# Side-chain swaps in a minibinder for a Spirosoma PAS/PAC sensor protein

The target was a PAS/PAC sensor protein from Spirosoma.

Target sequence: MNFSGPYDKQIAAQYRPSLCTPLMAGWEFRQRPVAFVGDAGWRALAKAHDWALTAPIRHDLLSDTWTLVITDTDQVIQYVNSGFEKMTGYATYEAIGRKPNFLQGESTSPKVRQRIREAIKQRKSISEVVLNHRKDESPYWCQLIIRPIMNRQKEVVNFIAFEKEVPFDESYIDH

Starting binder: MSERAEARRLKREIARVMKEKGYSRRFQRALMAEIRGINTLYFLKTVLKFLREYPGVLEEAWRESQ

In silico complex, binder last:
Amino acid sequence: MNFSGPYDKQIAAQYRPSLCTPLMAGWEFRQRPVAFVGDAGWRALAKAHDWALTAPIRHDLLSDTWTLVITDTDQVIQYVNSGFEKMTGYATYEAIGRKPNFLQGESTSPKVRQRIREAIKQRKSISEVVLNHRKDESPYWCQLIIRPIMNRQKEVVNFIAFEKEVPFDESYIDH
Amino acid sequence: MSERAEARRLKREIARVMKEKGYSRRFQRALMAEIRGINTLYFLKTVLKFLREYPGVLEEAWRESQ
Repeated sequence: MNFSGPYDKQIAAQYRPSLCTPLMAGWEFRQRPVAFVGDAGWRALAKAHDWALTAPIRHDLLSDTWTLVITDTDQVIQYVNSGFEKMTGYATYEAIGRKPNFLQGESTSPKVRQRIREAIKQRKSISEVVLNHRKDESPYWCQLIIRPIMNRQKEVVNFIAFEKEVPFDESYIDH
Repeated sequence: MSERAEARRLKREIARVMKEKGYSRRFQRALMAEIRGINTLYFLKTVLKFLREYPGVLEEAWRESQ
């Protein structure tokens, strides 16, 4: 097995701020990621697809309390927020362009998956607790609230998932 | 054709599209720095498609977030 030397860390470090205070940095700010990682990512989707957000969805988007996953109408991930990597272990660039099913495994309830799939087909909101798996394959229970996002012509153009990890509870499993 | 070679091709195409569509040099530098170490084809294709289909939108959103 080949391995990378310390030079790979040097490339990654150029995205890391070298100073702790703005006065020490002078003119140089920490650059925000542009590729669908920070607030710029979902704001770009909102502009591109002419979103007509309801007040609750706007509030939850801005609250910074949820892990966010936003897809197109084919369930292809277009945006995840910073909470996604902390919860799942996958970097943003490992998720964008994929369908979310890579988080599921053999232990994920087929009935839960079927209900989610049906709600998406019907363009309806749904709330579930889903067994997901991190990049290191460890399981976690995910509270998942999926809502359709409409444009100003009342067409569904995206889906947004509000997610958080919840404690394991035997009541989620049918004995 | 290796996955890394395809990633390099996609990055060249991203750079070319940004120049063709008139994205600012500051934005081009920021985006190219962001994707420099990323070789994930799904991601690079998604970026390229967005830059192509929605000219200027990602840069505008990025400027508003600065």

All structures and binding outcomes here were predicted by computation, and none was measured in an assay.

## 1. p.Tyr42Glu + p.Thr46Val

In binder helix 3, Tyr42 lay against the target's Gly97 and Arg98, and Thr46 against its Ile96. Predicted binding improved with the two swaps, and this variant became the parent, the best design so far and the base for further swaps. Glu42 touched only Gly97, while Val46 stayed on Ile96. Replacing threonine's hydroxyl with a methyl plausibly suited that nonpolar neighbor, but neither swap was tested alone.

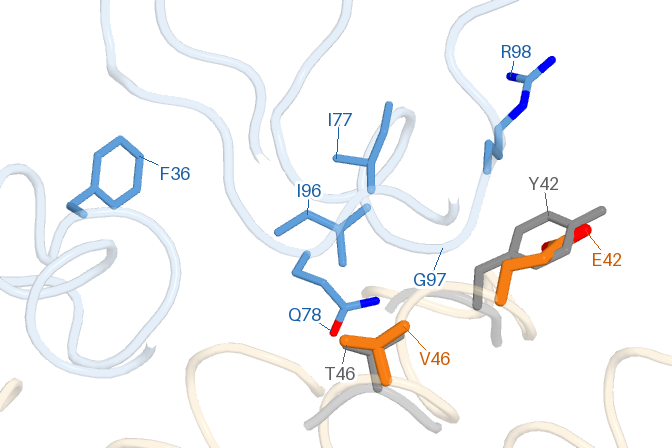
The p.Tyr42Glu + p.Thr46Val swaps near target Phe36, Ile96, Gly97 and Arg98, with old side chains gray, new ones orange and target residues blue. The close-ups each come from a single predicted structure, whose polar contacts are dashed; the text counts only contacts that most of the models share.

## 2. p.Glu60Gln

Glu60, in binder helix 4, formed a salt bridge with the target's Lys47. Predicted affinity stayed about level, so the parent was kept. Neutral Gln60 only grazed Lys47, but the binder shifted, bringing its Phe27 and Glu34 against target Val34, the latter with a hydrogen bond to the backbone. Either the salt bridge mattered little or these gains offset its loss.

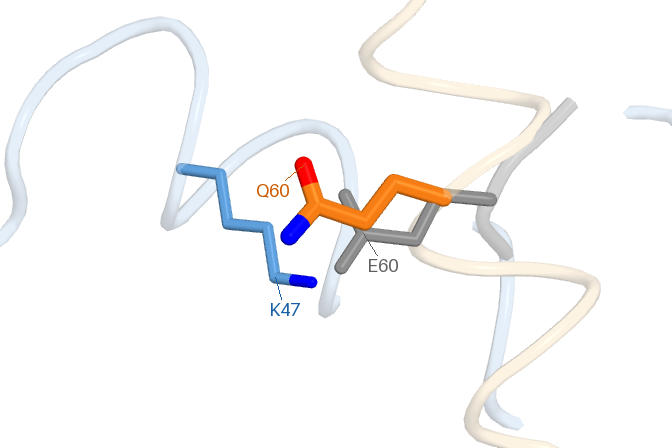
The p.Glu60Gln swap with target Lys47.

## 3. p.Leu58Glu

Leu58, also in binder helix 4, had no lasting contact with the target. The variant was predicted to grip far less firmly than the parent and was dropped. No reliable binding position emerged. Leucine may have supported the packing of the binder's own helices, where a buried charge would be costly.

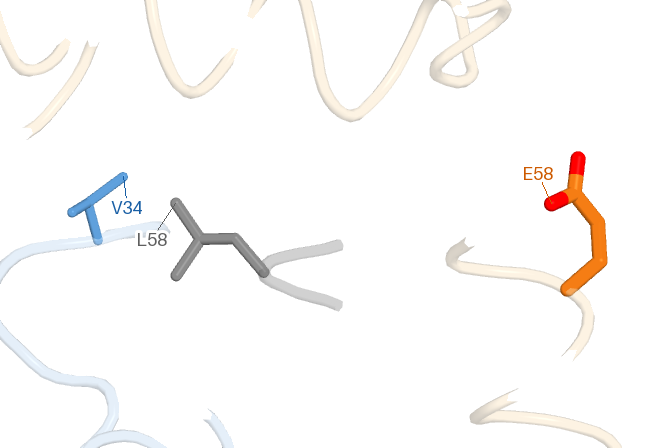
The p.Leu58Glu swap overlaid on the parent's pose, with target Val34.

## 4. p.Glu34Arg

Glu34, in binder helix 2, rested on the target's Pro33. Reversing its charge had little net effect on modelled binding, and the parent stood. In a shifted pose, Arg34 hydrogen-bonded to the backbone of target Val34 and reached Phe36. The sign of the charge seemed unimportant beside this uncharged stretch of loop.

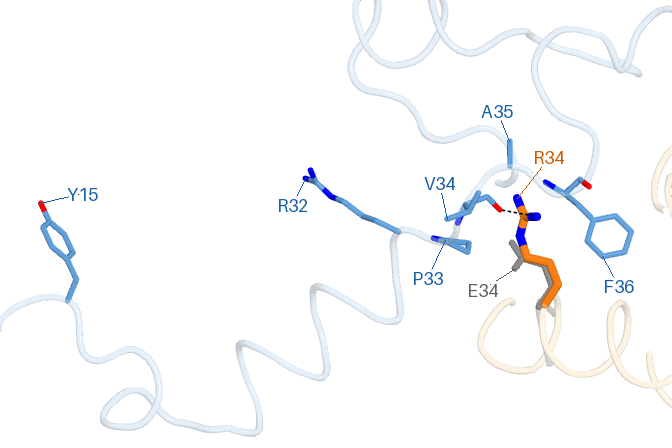
The p.Glu34Arg swap beside target residues Arg32 to Phe36.

## 5. p.Glu34Ser

The same binder glutamate, lying on target Pro33, was shortened to serine. Computed affinity again held roughly steady, and the swap was not kept. The binder shifted, and Ser34 just brushed target Val34. With both a long and a short polar replacement tolerated, this side chain probably contributed little.

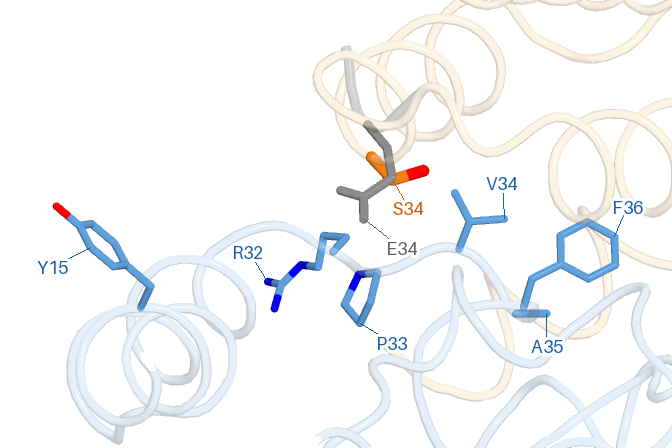
The p.Glu34Ser swap beside target residues Arg32 to Phe36.

## 6. p.Glu60Phe + p.Gln66Leu

The binder's Glu60 paired with target Lys47, while its terminal Gln66 had no stable target contact. This variant's predicted hold was much weaker than the parent's, and it was discarded. The pose moved, Phe60 leaned on Lys47 without a salt bridge, and Leu66 found no steady partner. Since glutamine had been tolerated at 60, lost charge alone seemed an insufficient explanation. The bulky ring or the new leucine could have been responsible.

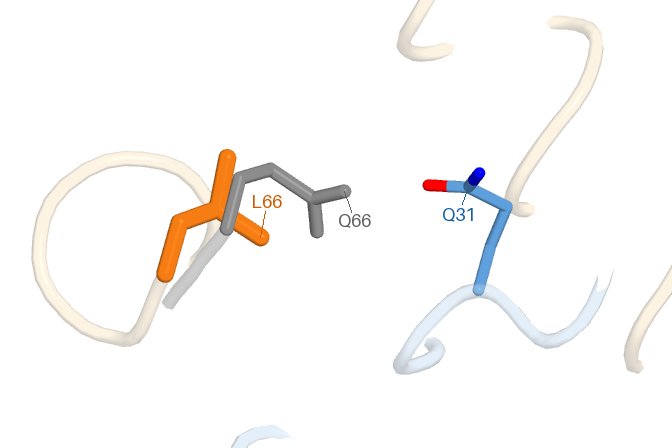
The p.Gln66Leu swap with target Gln31.

## 7. p.Ala61Val

Ala61, in binder helix 4, touched only the target's Ala40. Valine enhanced predicted binding, and this variant became the parent. Val61 reached Ala40, Arg43 and Ala44 on the target helix. As the binder resettled, its Phe27, Phe50 and Glu60 gained packing against target Val34, Phe36 and Lys47, respectively. Two extra methyl groups likely filled space beside the small target alanines and improved the wider fit.

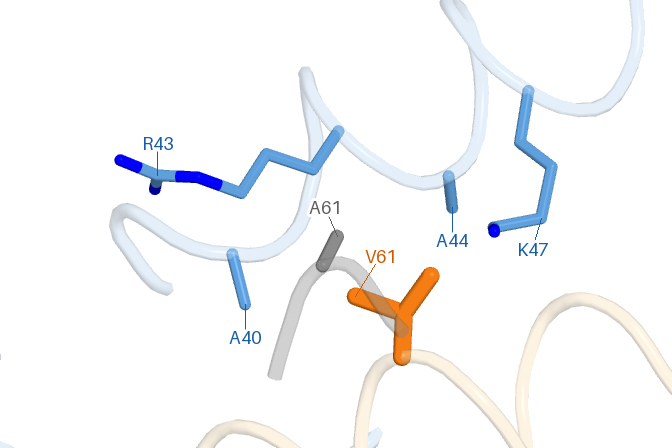
The p.Ala61Val swap with target Ala40, Arg43, Ala44 and Lys47.

## 8. p.Lys45Arg + p.Arg63Glu

Neither Lys45 in binder helix 3 nor Arg63 in helix 4 engaged the target consistently. Predicted affinity was essentially flat, leaving the parent in place. The new residues also stayed clear, probably facing solvent, where either charge is easily accommodated. The binder's Val57 picked up target Ala48 and its Val61 picked up Lys47, without evident benefit.

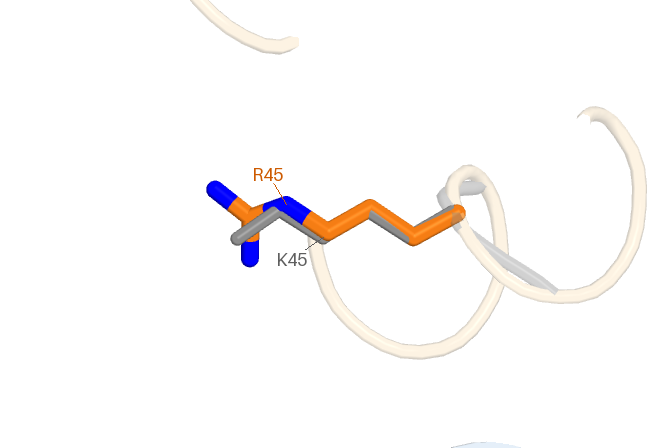
The p.Lys45Arg swap, with no target residue near enough to draw.

## 9. p.Lys45Arg + p.Ser65Glu

The binder's Lys45 had no regular target partner, whereas Ser65 in helix 4 made a backbone hydrogen bond to target Arg32. The variant was expected to grip about as firmly as the parent and was not adopted. Arg45 remained out of contact. Glu65 gave up the hydrogen bond but lay on target Ala40 and formed a salt bridge with Arg43, perhaps an even trade.

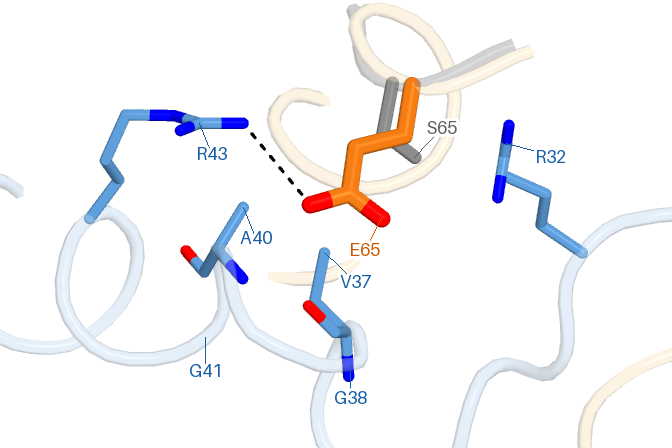
The p.Ser65Glu swap with target Arg32, Ala40 and Arg43, the parent overlaid on the new pose.

## 10. p.Phe43Glu

Phe43, in binder helix 3, nestled against the target's Tyr93 and Ile96. Glutamate severely impaired predicted binding and was rejected. The variant could not be placed on the target with confidence. The swap probably removed an important hydrophobic anchor and left a charge facing largely nonpolar side chains, with little to repay its loss of surrounding water.

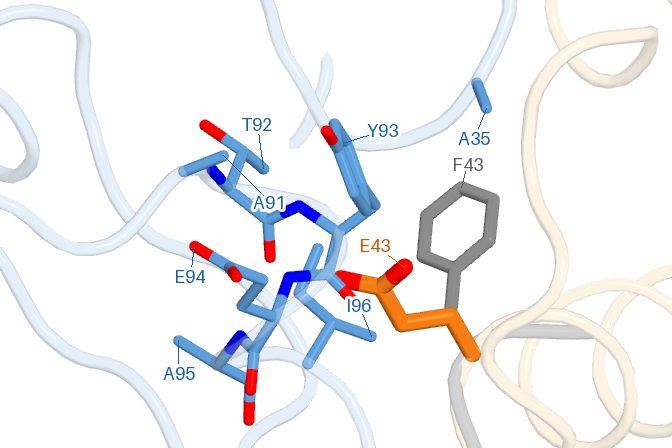
The p.Phe43Glu swap overlaid on the parent's pose, near target Ala35, Tyr93 and Ile96.

## 11. p.Lys49Arg + p.Glu53Asp

Lys49 and Glu53, in binder helix 3, both lacked persistent target contacts. Computed affinity hardly moved, and the parent was retained. Neither replacement engaged the target, and each preserved the original charge, which presumably left little to change.

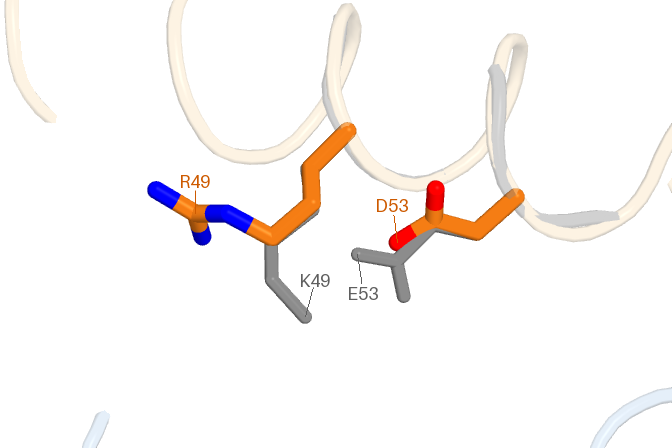
The p.Lys49Arg + p.Glu53Asp swaps, with no target residue near enough to draw.

## 12. p.Glu34Trp + p.Val61Lys

In this parent, binder Glu34 touched target Pro33 and hydrogen-bonded to the Val34 backbone, while binder Val61 sat against Ala40, Arg43 and Ala44. The variant's modelled grip was far weaker, and it was set aside. It yielded no dependable pose. A long, positive lysine may have fitted poorly in valine's site beside target Arg43. However, nothing as bulky as tryptophan had been tried at binder position 34, so either swap could have contributed.

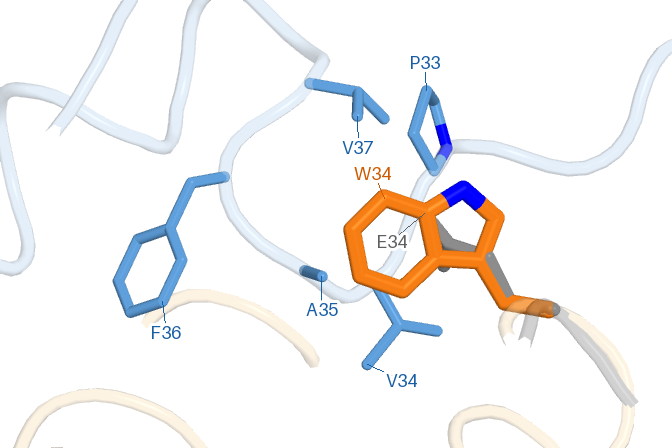
The p.Glu34Trp swap overlaid on the parent's pose, beside target residues Pro33 to Val37.

## 13. p.Leu31Ile

Leu31, in binder helix 2, rested against the target's Val34. Isoleucine made no appreciable difference to predicted binding and was not carried forward. Ile31 kept that contact, and binder Val57 gained one with target Ala48. The site apparently accepted either branching pattern in a nonpolar side chain of this size.

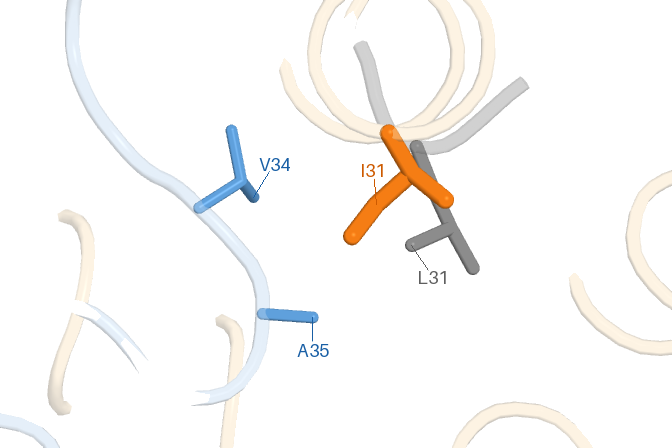
The p.Leu31Ile swap with target Val34 and Ala35.

## 14. p.Ile38Phe

Ile38, in the binder loop between helices 2 and 3, lay against the target's Tyr93. Predicted affinity went down, so the parent stayed. Phe38 still touched Tyr93, and the contacts alone did not explain the decline. The larger, flat ring may have suited the loop less well.

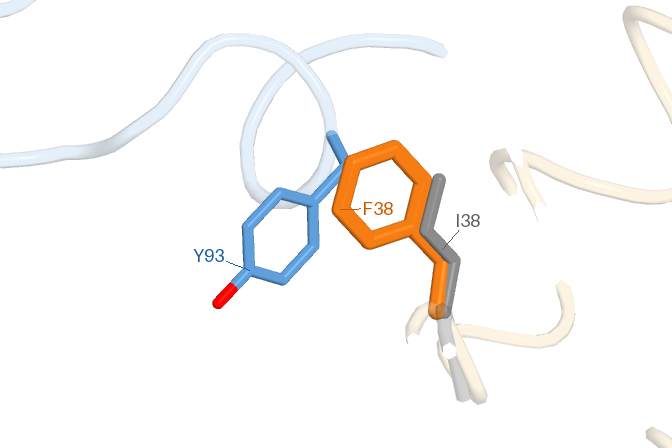
The p.Ile38Phe swap with target Tyr93.

## 15. p.Glu60Ile + p.Ser65Ala

The binder's Glu60 lay along target Lys47 and formed a salt bridge with it, and its Ser65 made the backbone hydrogen bond to target Arg32. The variant was predicted to hold much less firmly than the parent and was dropped. Ile60 scarcely reached Lys47, Ala65 only skimmed target Ala40, and binder Phe27 lost target Val34. Each polar link had been given up earlier at little cost, so losing them together, or placing a hydrophobic residue at 60, may have caused the decline.

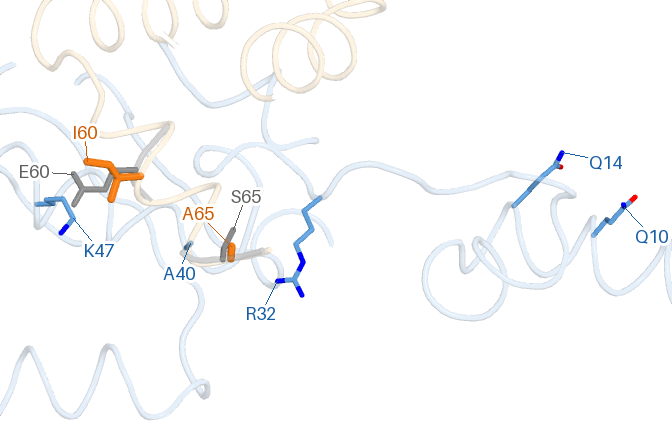
The p.Glu60Ile + p.Ser65Ala swaps with target Arg32, Ala40 and Lys47.

## The best design

Variant 7, carrying p.Tyr42Glu + p.Thr46Val + p.Ala61Val, was the best overall. It was predicted to bind far better than the starting design, with a confidently modelled interface.

Final binder: MSERAEARRLKREIARVMKEKGYSRRFQRALMAEIRGINTLEFLKVVLKFLREYPGVLEEVWRESQ

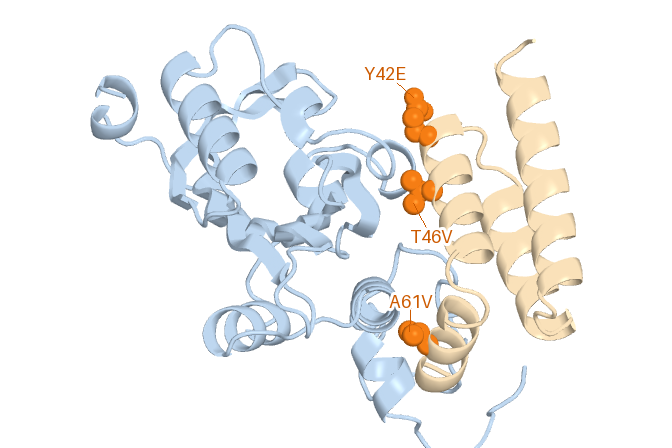
The final complex, with the target pale blue, the binder pale orange and side chains changed from the start shown as orange spheres.

## What this target wants from a binder

The predictions favored a mostly hydrophobic face covering three parts of the target. Against the loop holding Val34 and Phe36, the binder placed Phe27, Leu31, Val46, Val47, Phe50 and Trp62, with isoleucine equally acceptable at 31. Around target Tyr93 and Ile96, the predictions favored phenylalanine over glutamate at binder position 43 and isoleucine over phenylalanine at 38, while Glu42 and Val46 helped as a pair. Along the target helix from Ala40 to His49 lay the binder's Phe50, Tyr54, Val57 and Val61, and the compact valine at 61 gave the only gain traceable to one swap. Several of these binder residues were never varied, so their roles rested on modelled contacts alone.

Polar positions were more forgiving. Binder position 34 accepted glutamate, arginine or serine, 60 accepted glutamate or glutamine, and the charged replacements tried at 45, 49, 53, 63 and 65 changed little. The predictions argued against glutamate at 43 or at 58, where leucine mattered despite having no steady target contact. More tentatively, because they came in pairs, they disfavored hydrophobic residues at 60 and tryptophan at 34 combined with lysine at 61.